# Tuning a nanobody against a Helicobacter HP0268 domain-containing protein

The target is an HP0268 domain-containing protein from Helicobacter, possibly just one domain of it.

Target sequence: MENKEIKLAKESLKDSKSESISLAKMGEIVDKGGKNGAFFYLSKDNQEKDLKKLESFFKARKRNIMLRELRYNMDTKDYIYELHVL

Starting nanobody: EVQLVESGGGLVQPGGSLRLSCAASGFRFVAFAMSWVRQAPGKGLEWIGRITGGGVANYNPSLKSLVTISRDNSKNTLYLQMNSLRAEDTATYYCARDKPAPYGIPSDGPDGLGYWGQGTTVTVSS

In silico complex, binder last:
């Protein structure tokens, strides 16, 4: 679970590279954020099962999470996730 | 290519209000925090505030009562609303692409300004 990689949102629509971050690294970043936590911008290409693992990971660590879709044009396929972990 | 184009500057009377716009292109706007910065004549750069892709804003404490930052991700546009303007608010106003993207810890200042617009000038005078 801690080594599970989560896909990050691409910086450019033309960028072919997909970056990822492990749940363990996300946890480290959240811990360093103190009371303000941390933000992560995640690719729509993450499978639902992996997003559920992410949620379980942080809930087990007694963190509040907010995951929402951010839409940025009229195409319903064009979105990313914003994750705020407190 | 990353482009940021500010607009909406001009002459405004003291006590007035003004809304600036920043049109963004060449990158996935929603994935980046965006900042406003200003520079008064003869002075250094002054950071105004930042807004995340999801709309969470942080402001320079000295300016927070004067300004509101918003964004419209469907239009790739960043906004700065300024109220109760004074002569000291005369400056060139810049938008800049900020962090975090793709992740980061919220802070009370800019996290990294790599791309800037050309600026729009606001003059507050009677």
């Amino acid at each position: 679970m801690e080594n599970k990689e989560i896909k990050l949102a691409k910086e450019s629509l033309k960028d072919s590279k997909s970056e990822s971050i492990s749940l363990a690294k996300m946890g480290e970043i959240v811990d360093k954020g103190g009371k303000n936590g941390a933000f992560f911008y995640l690719s729509k290409d993450n499978q639902e099962k992996d997003l559920k693992k992410l949620e379980s990971f942080f809930k087990a660590r007694k963190r509040n999470i907010m995951l929402r879709e951010l839409r940025y044009n009229m195409d319903t396929k064009d979105y990313i996730y914003e994750l705020h972990v407190l | 290519e990353v482009q940021l184009v500010e607009s909406g500057g001009g002459l405004v009377q003291p006590g007035g209000s003004l809304r600036l716009s920043c049109a963004a292109s060449g990158f996935r706007f929603v994935a980046f925090a965006m900042s406003w910065v200003r520079q008064a004549p003869g002075k250094g750069l002054e950071w105004i505030g930042r807004i995340t892709g999801g709309g969470v804003a942080n402001y320079n404490p000295s300016l927070k009562s004067l300004v509101t930052i918003s964004r419209d991700n469907s239009k790739n546009t960043l906004y700065l609303q300024m109220n109760s303007l004074r002569a000291e608010d005369t400056a060139t106003y810049y938008c800049a692409r900020d962090k975090p993207a793709p992740y980061g810890i919220p802070s009370d200042g800019p996290d990294g300004l790599g791309y800037w617009g050309q600026g729009t000038t606001v003059t507050v005078s009677s």

The site spans target strands carrying I21, F39, F40, Y41, R68, L70, I80 and E82, loops including L8 to L13 and Y72, and helical residues I29 and K32. Numbering runs sequentially along each chain, not by an antibody scheme, and every mutation is in the binder. Nothing here is measured: structures and binding effects alike are computed predictions.

Each trial modifies the parent sequence, meaning the best design so far.

## A31V, F32M, G53L and Y103F

How do these mutations alter the way the binder recognises the target? Predicted recognition worsens, so the parent sequence stays.

In the parent sequence, F32 lies against target E11, and Y103 nestles among target L8, I21, I29 and F40. Binder A31 and G53 only graze the surface, where larger side chains might crowd it. The variant cannot be placed reliably, leaving the cause open.

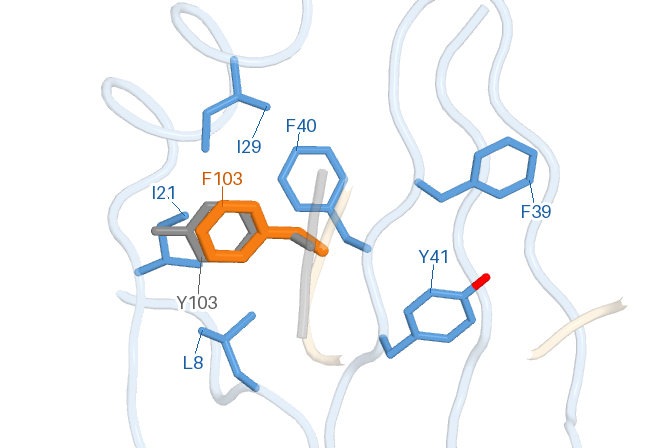
Y103F beside target L8, I21, I29 and F40, with the old side chain gray, the new one orange and target residues blue. The close-ups each come from a single predicted structure, whose polar contacts are dashed; the text goes by what most predictions agree on, which may be fewer bonds.

## R28D, T52I and P100K

How do these mutations change affinity? They probably lower it, according to the prediction.

Binder R28, in CDR1, rests on target L13 and forms a backbone hydrogen bond with target E11. Aspartate could be repelled by that glutamate. However, binder T52 and P100, both brushing target Y41, change too, and no dependable pose emerges.

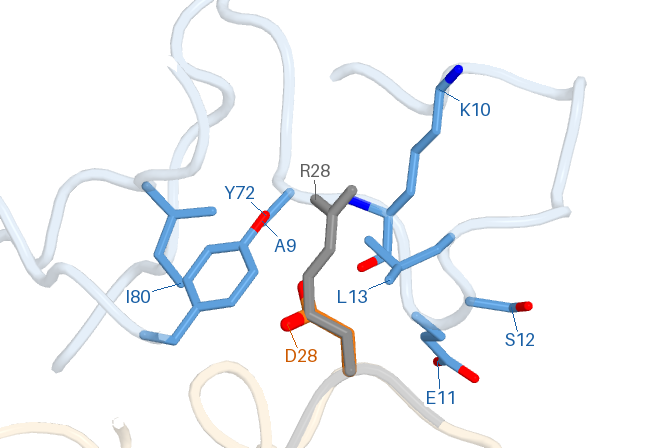
R28D near target E11 and L13, with the variant laid onto the earlier design's pose.

## R28G, P100L and P106K

Will the target be bound less tightly after these mutations? Yes, weaker binding is predicted.

Glycine removes the side chain near target L13, while lysine replaces a proline lying against target N36 and F39. Losing both prolines may also loosen CDR3, though the variant's placement is too uncertain to tell.

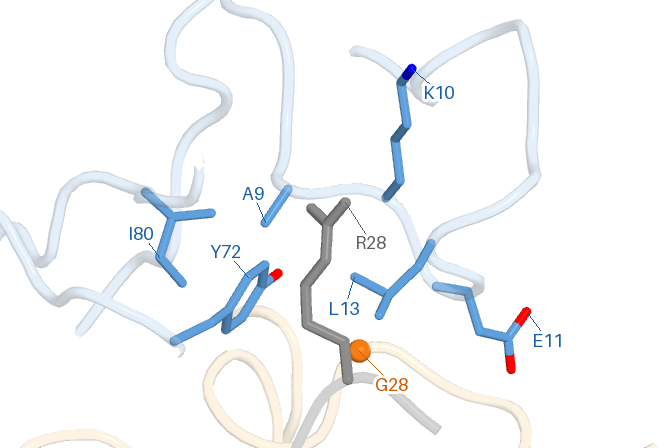
R28G near target E11, L13 and Y72.

## R28F, P102F, Y103K and G104R

How do these mutations alter recognition? It is predicted to improve, and this variant becomes the parent sequence.

Binder F28 keeps the backbone bond to target E11 and spreads across target K10, E11, L13, Y72 and I80. An aromatic ring suits this partly hydrophobic patch.

CDR3 meanwhile gives up contacts. F102 still meets target L8 but loses the backbone bond to target Y41. K103 leaves the tyrosine's hydrophobic cluster, R104 loses the backbone bond to target F39, and binder I105 parts from target I29. The ring at 28 plausibly outweighs these losses, but this trial does not isolate it.

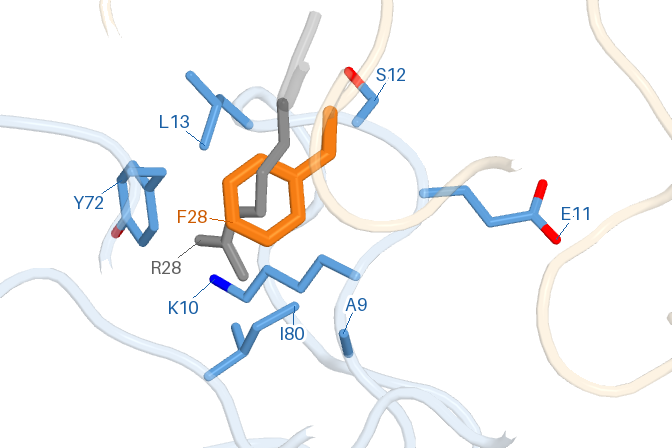
R28F among target K10, E11, L13, Y72 and I80.

## G53Q, G54A and P106G

What do these mutations do to affinity? They are expected to lower it and are not kept.

In the parent sequence, the G53 backbone hydrogen-bonds to target Y41, and that of G54 to target R68 and E82. Q53 merely leans on Y41, A54 only skims target F39, and position 106 has no lasting contact before or after.

The binder shifts. Its G26 gains bonds to target L13 and Y72, and F28 reaches target R71, but F28 loses its E11 bond and V30 leaves target Y72 and I80. The glycines may be what lets the CDR2 backbone approach closely.

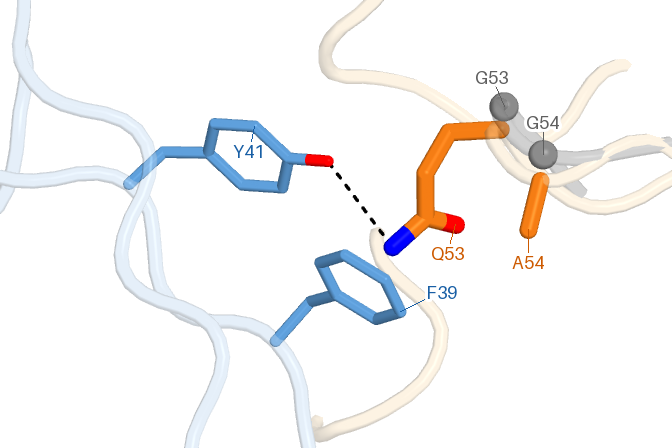
G53Q and G54A near target F39 and Y41, with the old binder laid onto the new pose.

## F28I

Will the target be held less tightly after F28I? Yes, far less tightly in the prediction.

Phenylalanine bridges from target L13 to Y72 and I80, whereas isoleucine yields no convincing pose. Because this mutation stands alone, it suggests that hydrophobicity is not enough: the ring's reach and flat shape seem to matter.

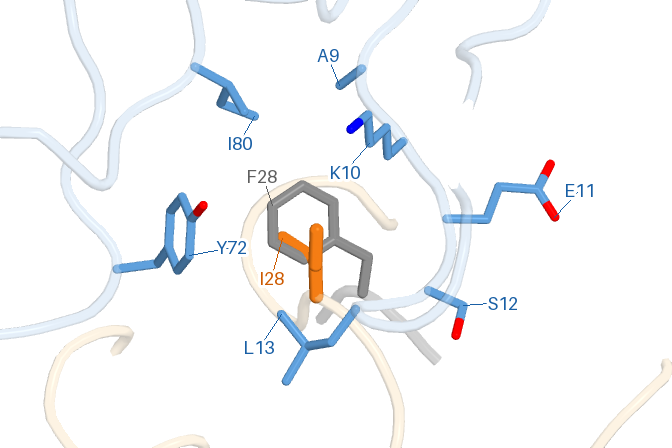
F28I beside target L13, Y72 and I80.

## F28H, V30F, A31N and P106L

How does recognition respond to these mutations? It worsens sharply in the model.

Histidine offers a smaller, more polar ring at 28. Binder V30 already fits against target L70, Y72 and I80, where phenylalanine may be too bulky. Without a reliable structure, neither explanation can be separated from the other mutations.

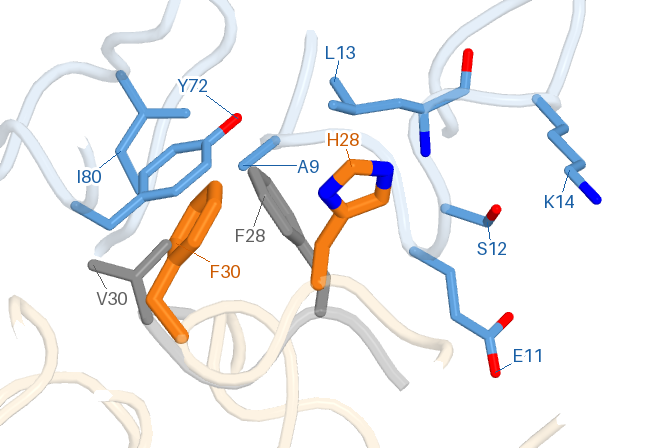
F28H and V30F near target L13, Y72 and I80.

## T52E

How does T52E change affinity? It probably raises it, by the prediction, and E52 joins the parent sequence.

Like threonine, this CDR2 glutamate rests against target F39, but it adds a hydrogen bond to target Y41. Its longer side chain plausibly brings an acceptor within reach of the tyrosine hydroxyl.

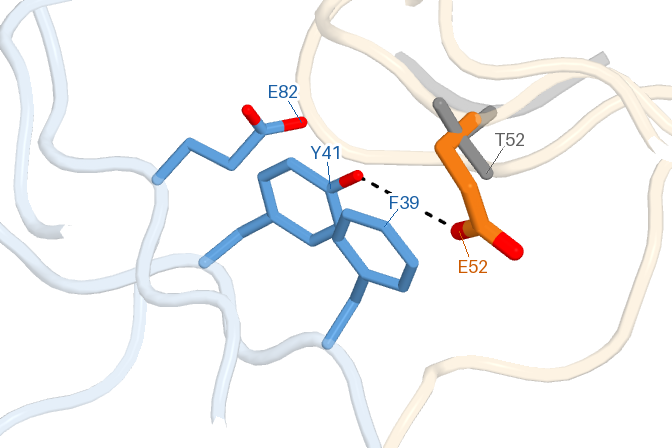
T52E beside target F39, Y41 and E82.

## A31T, E52K and G53Q

Will binding be looser after these mutations? Yes, it is predicted to be much looser.

Binder E52 and G53 both hydrogen-bond to target Y41, which A31 lightly touches. Lysine reverses the charge at 52, and the other mutations add bulk. Together they may disturb the fit around Y41, although the new contacts cannot be established.

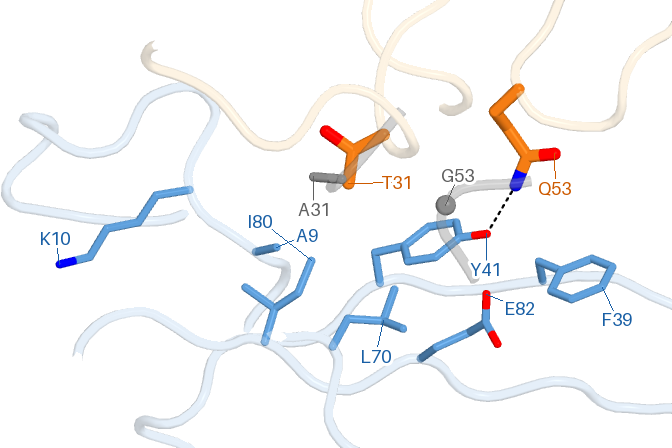
A31T and G53Q near target Y41, I80 and E82.

## F28Q, G54M and P100H

How do these mutations affect recognition? Computed recognition becomes far worse.

Glutamine removes the ring at binder position 28, and methionine replaces the glycine whose backbone bonds to target R68 and E82. Either could be costly, while P100 has only a glancing contact with target E11 to lose. No trustworthy pose settles the matter.

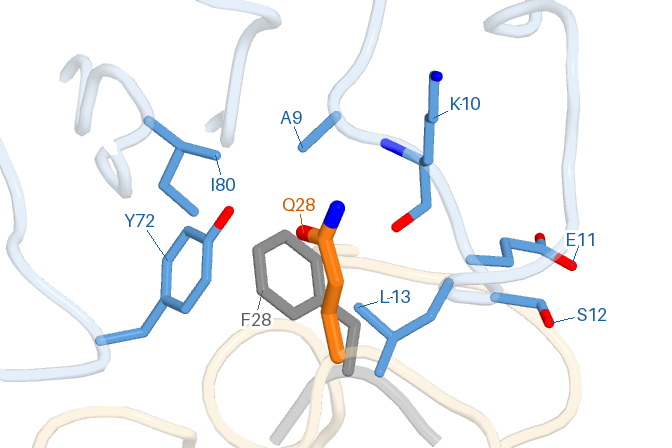
F28Q beside target E11, L13, Y72 and I80.

## A101S, F102A and R104G

What happens to affinity with these mutations? It is predicted to rise, and all three enter the parent sequence.

Where binder A101 only grazes the target, S101 hydrogen-bonds to the backbone of target F39. A102 still meets target L8, and position 104, glycine once more, has no stable contact either way.

Elsewhere, binder G54 gains a bond to target Y41, framework N73 meets target Y72, and binder I105 meets target K32. A less bulky CDR3 may let the whole binder settle better, though no single mutation can take the credit.

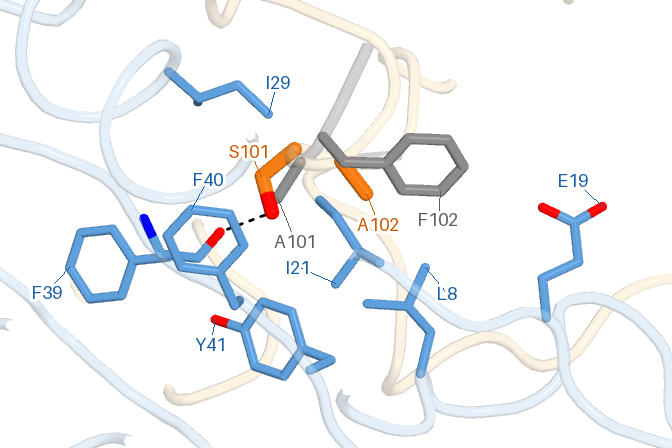
F102A and A101S near target L8, F39 and Y41.

## K103Y

Will the target be bound less tightly after K103Y? No, about equally tightly in the prediction, so K103 stays.

In this parent sequence, K103 forms salt bridges with target E11 and E19. Tyrosine instead nestles among target L8, I21, I29 and F40. Binder F28 also gains contact with target A9, while G54 loses its bond to target Y41. Charge pairing and hydrophobic packing appear to trade roughly evenly.

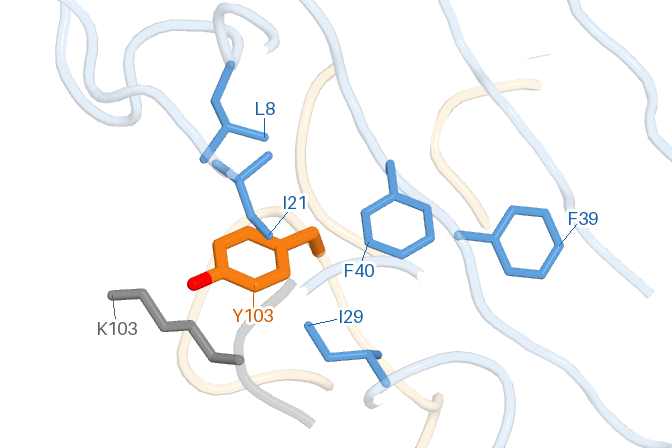
K103Y near target L8, I21, I29 and F40, with the old binder laid onto the new pose.

## F28K, V30I and F32Y

How do these CDR1 mutations alter recognition? It is predicted to worsen greatly.

Binder V30, against target L70, Y72 and I80, and F32, against target E11, change conservatively. Swapping the ring at 28 for a flexible, charged chain is more drastic and so the likeliest cause, but the variant has no credible pose to check.

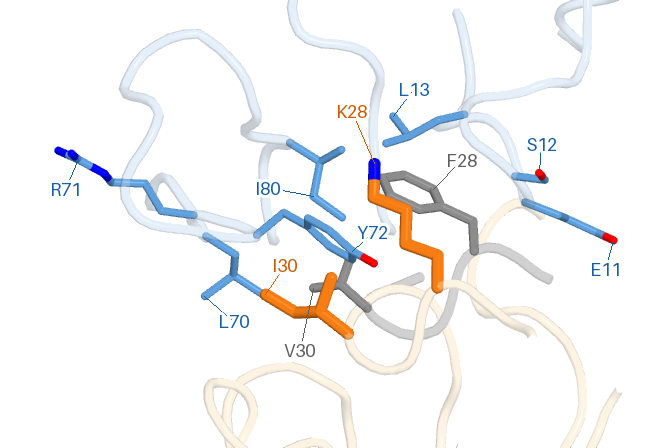
F28K and V30I near target L13, L70, Y72 and I80.

## F27N, V30F and E52M

How do these mutations change affinity? A large drop is predicted.

Binder F27 scarcely reaches target E11. E52 lies on target F39, though in this parent sequence it no longer bonds to Y41. V30F may overfill the space by target L70 and I80. The new contacts are unknown, but keeping F28 is evidently not sufficient.

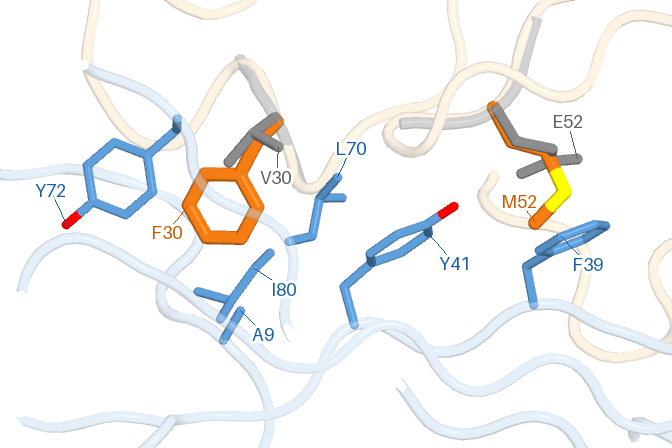
V30F and E52M near target F39, Y41, L70 and I80, with the variant laid onto the earlier design's pose.

## F28K, V30I, F32Y and S101G

Will the grip weaken after these mutations? Yes, the modelled grip is far weaker.

The earlier CDR1 trio returns, now with loss of the serine hydroxyl that bonds to the target F39 backbone. Again the binder cannot be placed with confidence. Since the trio already fares so poorly, this says little about S101G.

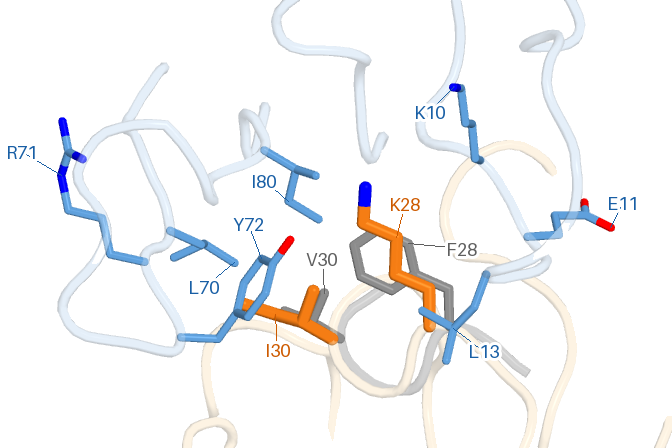
F28K and V30I beside target K10, L13, L70 and Y72.

## F27M, F28W, F32L and S101G

What do these mutations do to recognition? It deteriorates steeply in the prediction.

Tryptophan keeps position 28 aromatic but may be too large for the patch around target L13, Y72 and I80. Binder F32's packing on target E11 and S101's hydrogen bond are also at stake. With no reliable pose, tryptophan alone cannot be blamed.

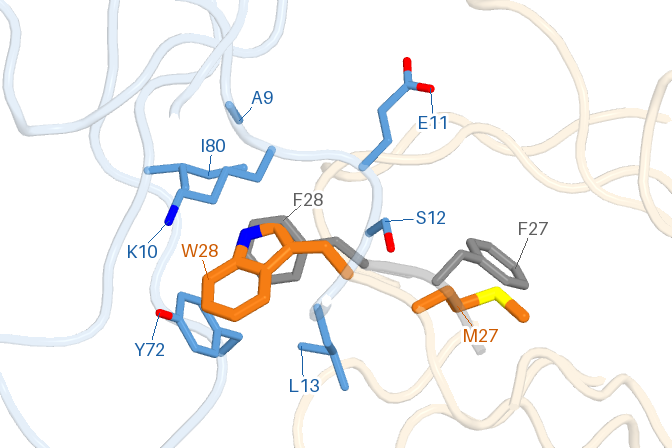
F28W and F27M near target E11, L13, Y72 and I80.

## V30L, E52F, G54V and G104L

How does affinity respond to these mutations? It is expected to fall a long way.

Every replacement adds bulk. Binder G54 bonds through its backbone to target Y41, R68 and E82, an approach that valine could obstruct. Larger residues at 30 and 52 might also crowd target L70 and F39, though the variant's position is unresolved.

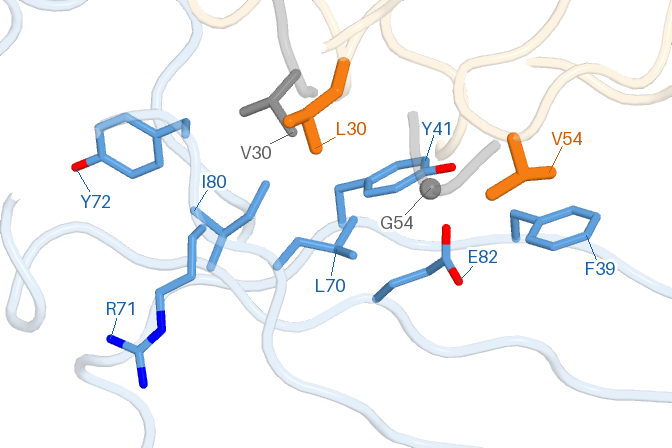
V30L and G54V near target Y41, L70, I80 and E82.

## The resulting design

The best design carries R28F, T52E, A101S, P102A and Y103K. It is predicted to bind far better than the start, with moderate confidence in its modelled interface.

Final sequence: EVQLVESGGGLVQPGGSLRLSCAASGFFFVAFAMSWVRQAPGKGLEWIGRIEGGGVANYNPSLKSLVTISRDNSKNTLYLQMNSLRAEDTATYYCARDKPSAKGIPSDGPDGLGYWGQGTTVTVSS

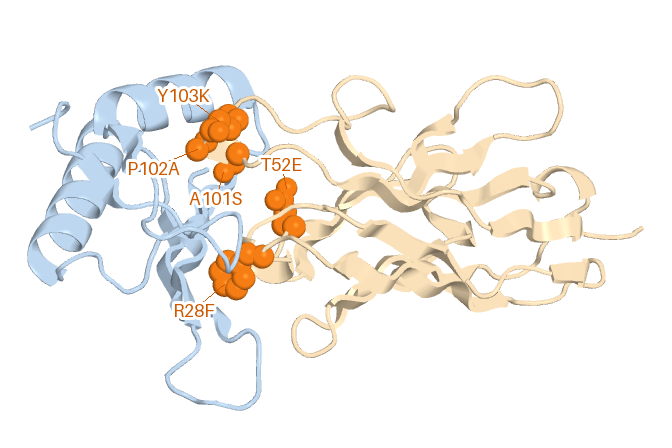
The final complex, with the target pale blue, the binder pale orange and side chains that differ from the start as orange spheres.

So what does this target want from a binder? In CDR1, the predictions favor phenylalanine at 28, spanning target K10, E11, L13, Y72 and I80. Even isoleucine is a poor substitute. They also favor keeping V30 against target L70, Y72 and I80, and F32 against target E11, although those positions change only alongside others.

In CDR2, they favor glutamate at 52 beside target F39, and glycines at 53 and 54, whose backbones bond to the patch of target Y41, R68 and E82. In CDR3, they favor the small residues S101, A102 and G104 as a set, with serine bonding to the target F39 backbone. Position 103 accepts either lysine for salt bridges or tyrosine for hydrophobic packing.

The predictions argue against giving up F28 and, on the weaker evidence of combined mutations, against adding bulk at binder positions 30, 31, 53 and 54.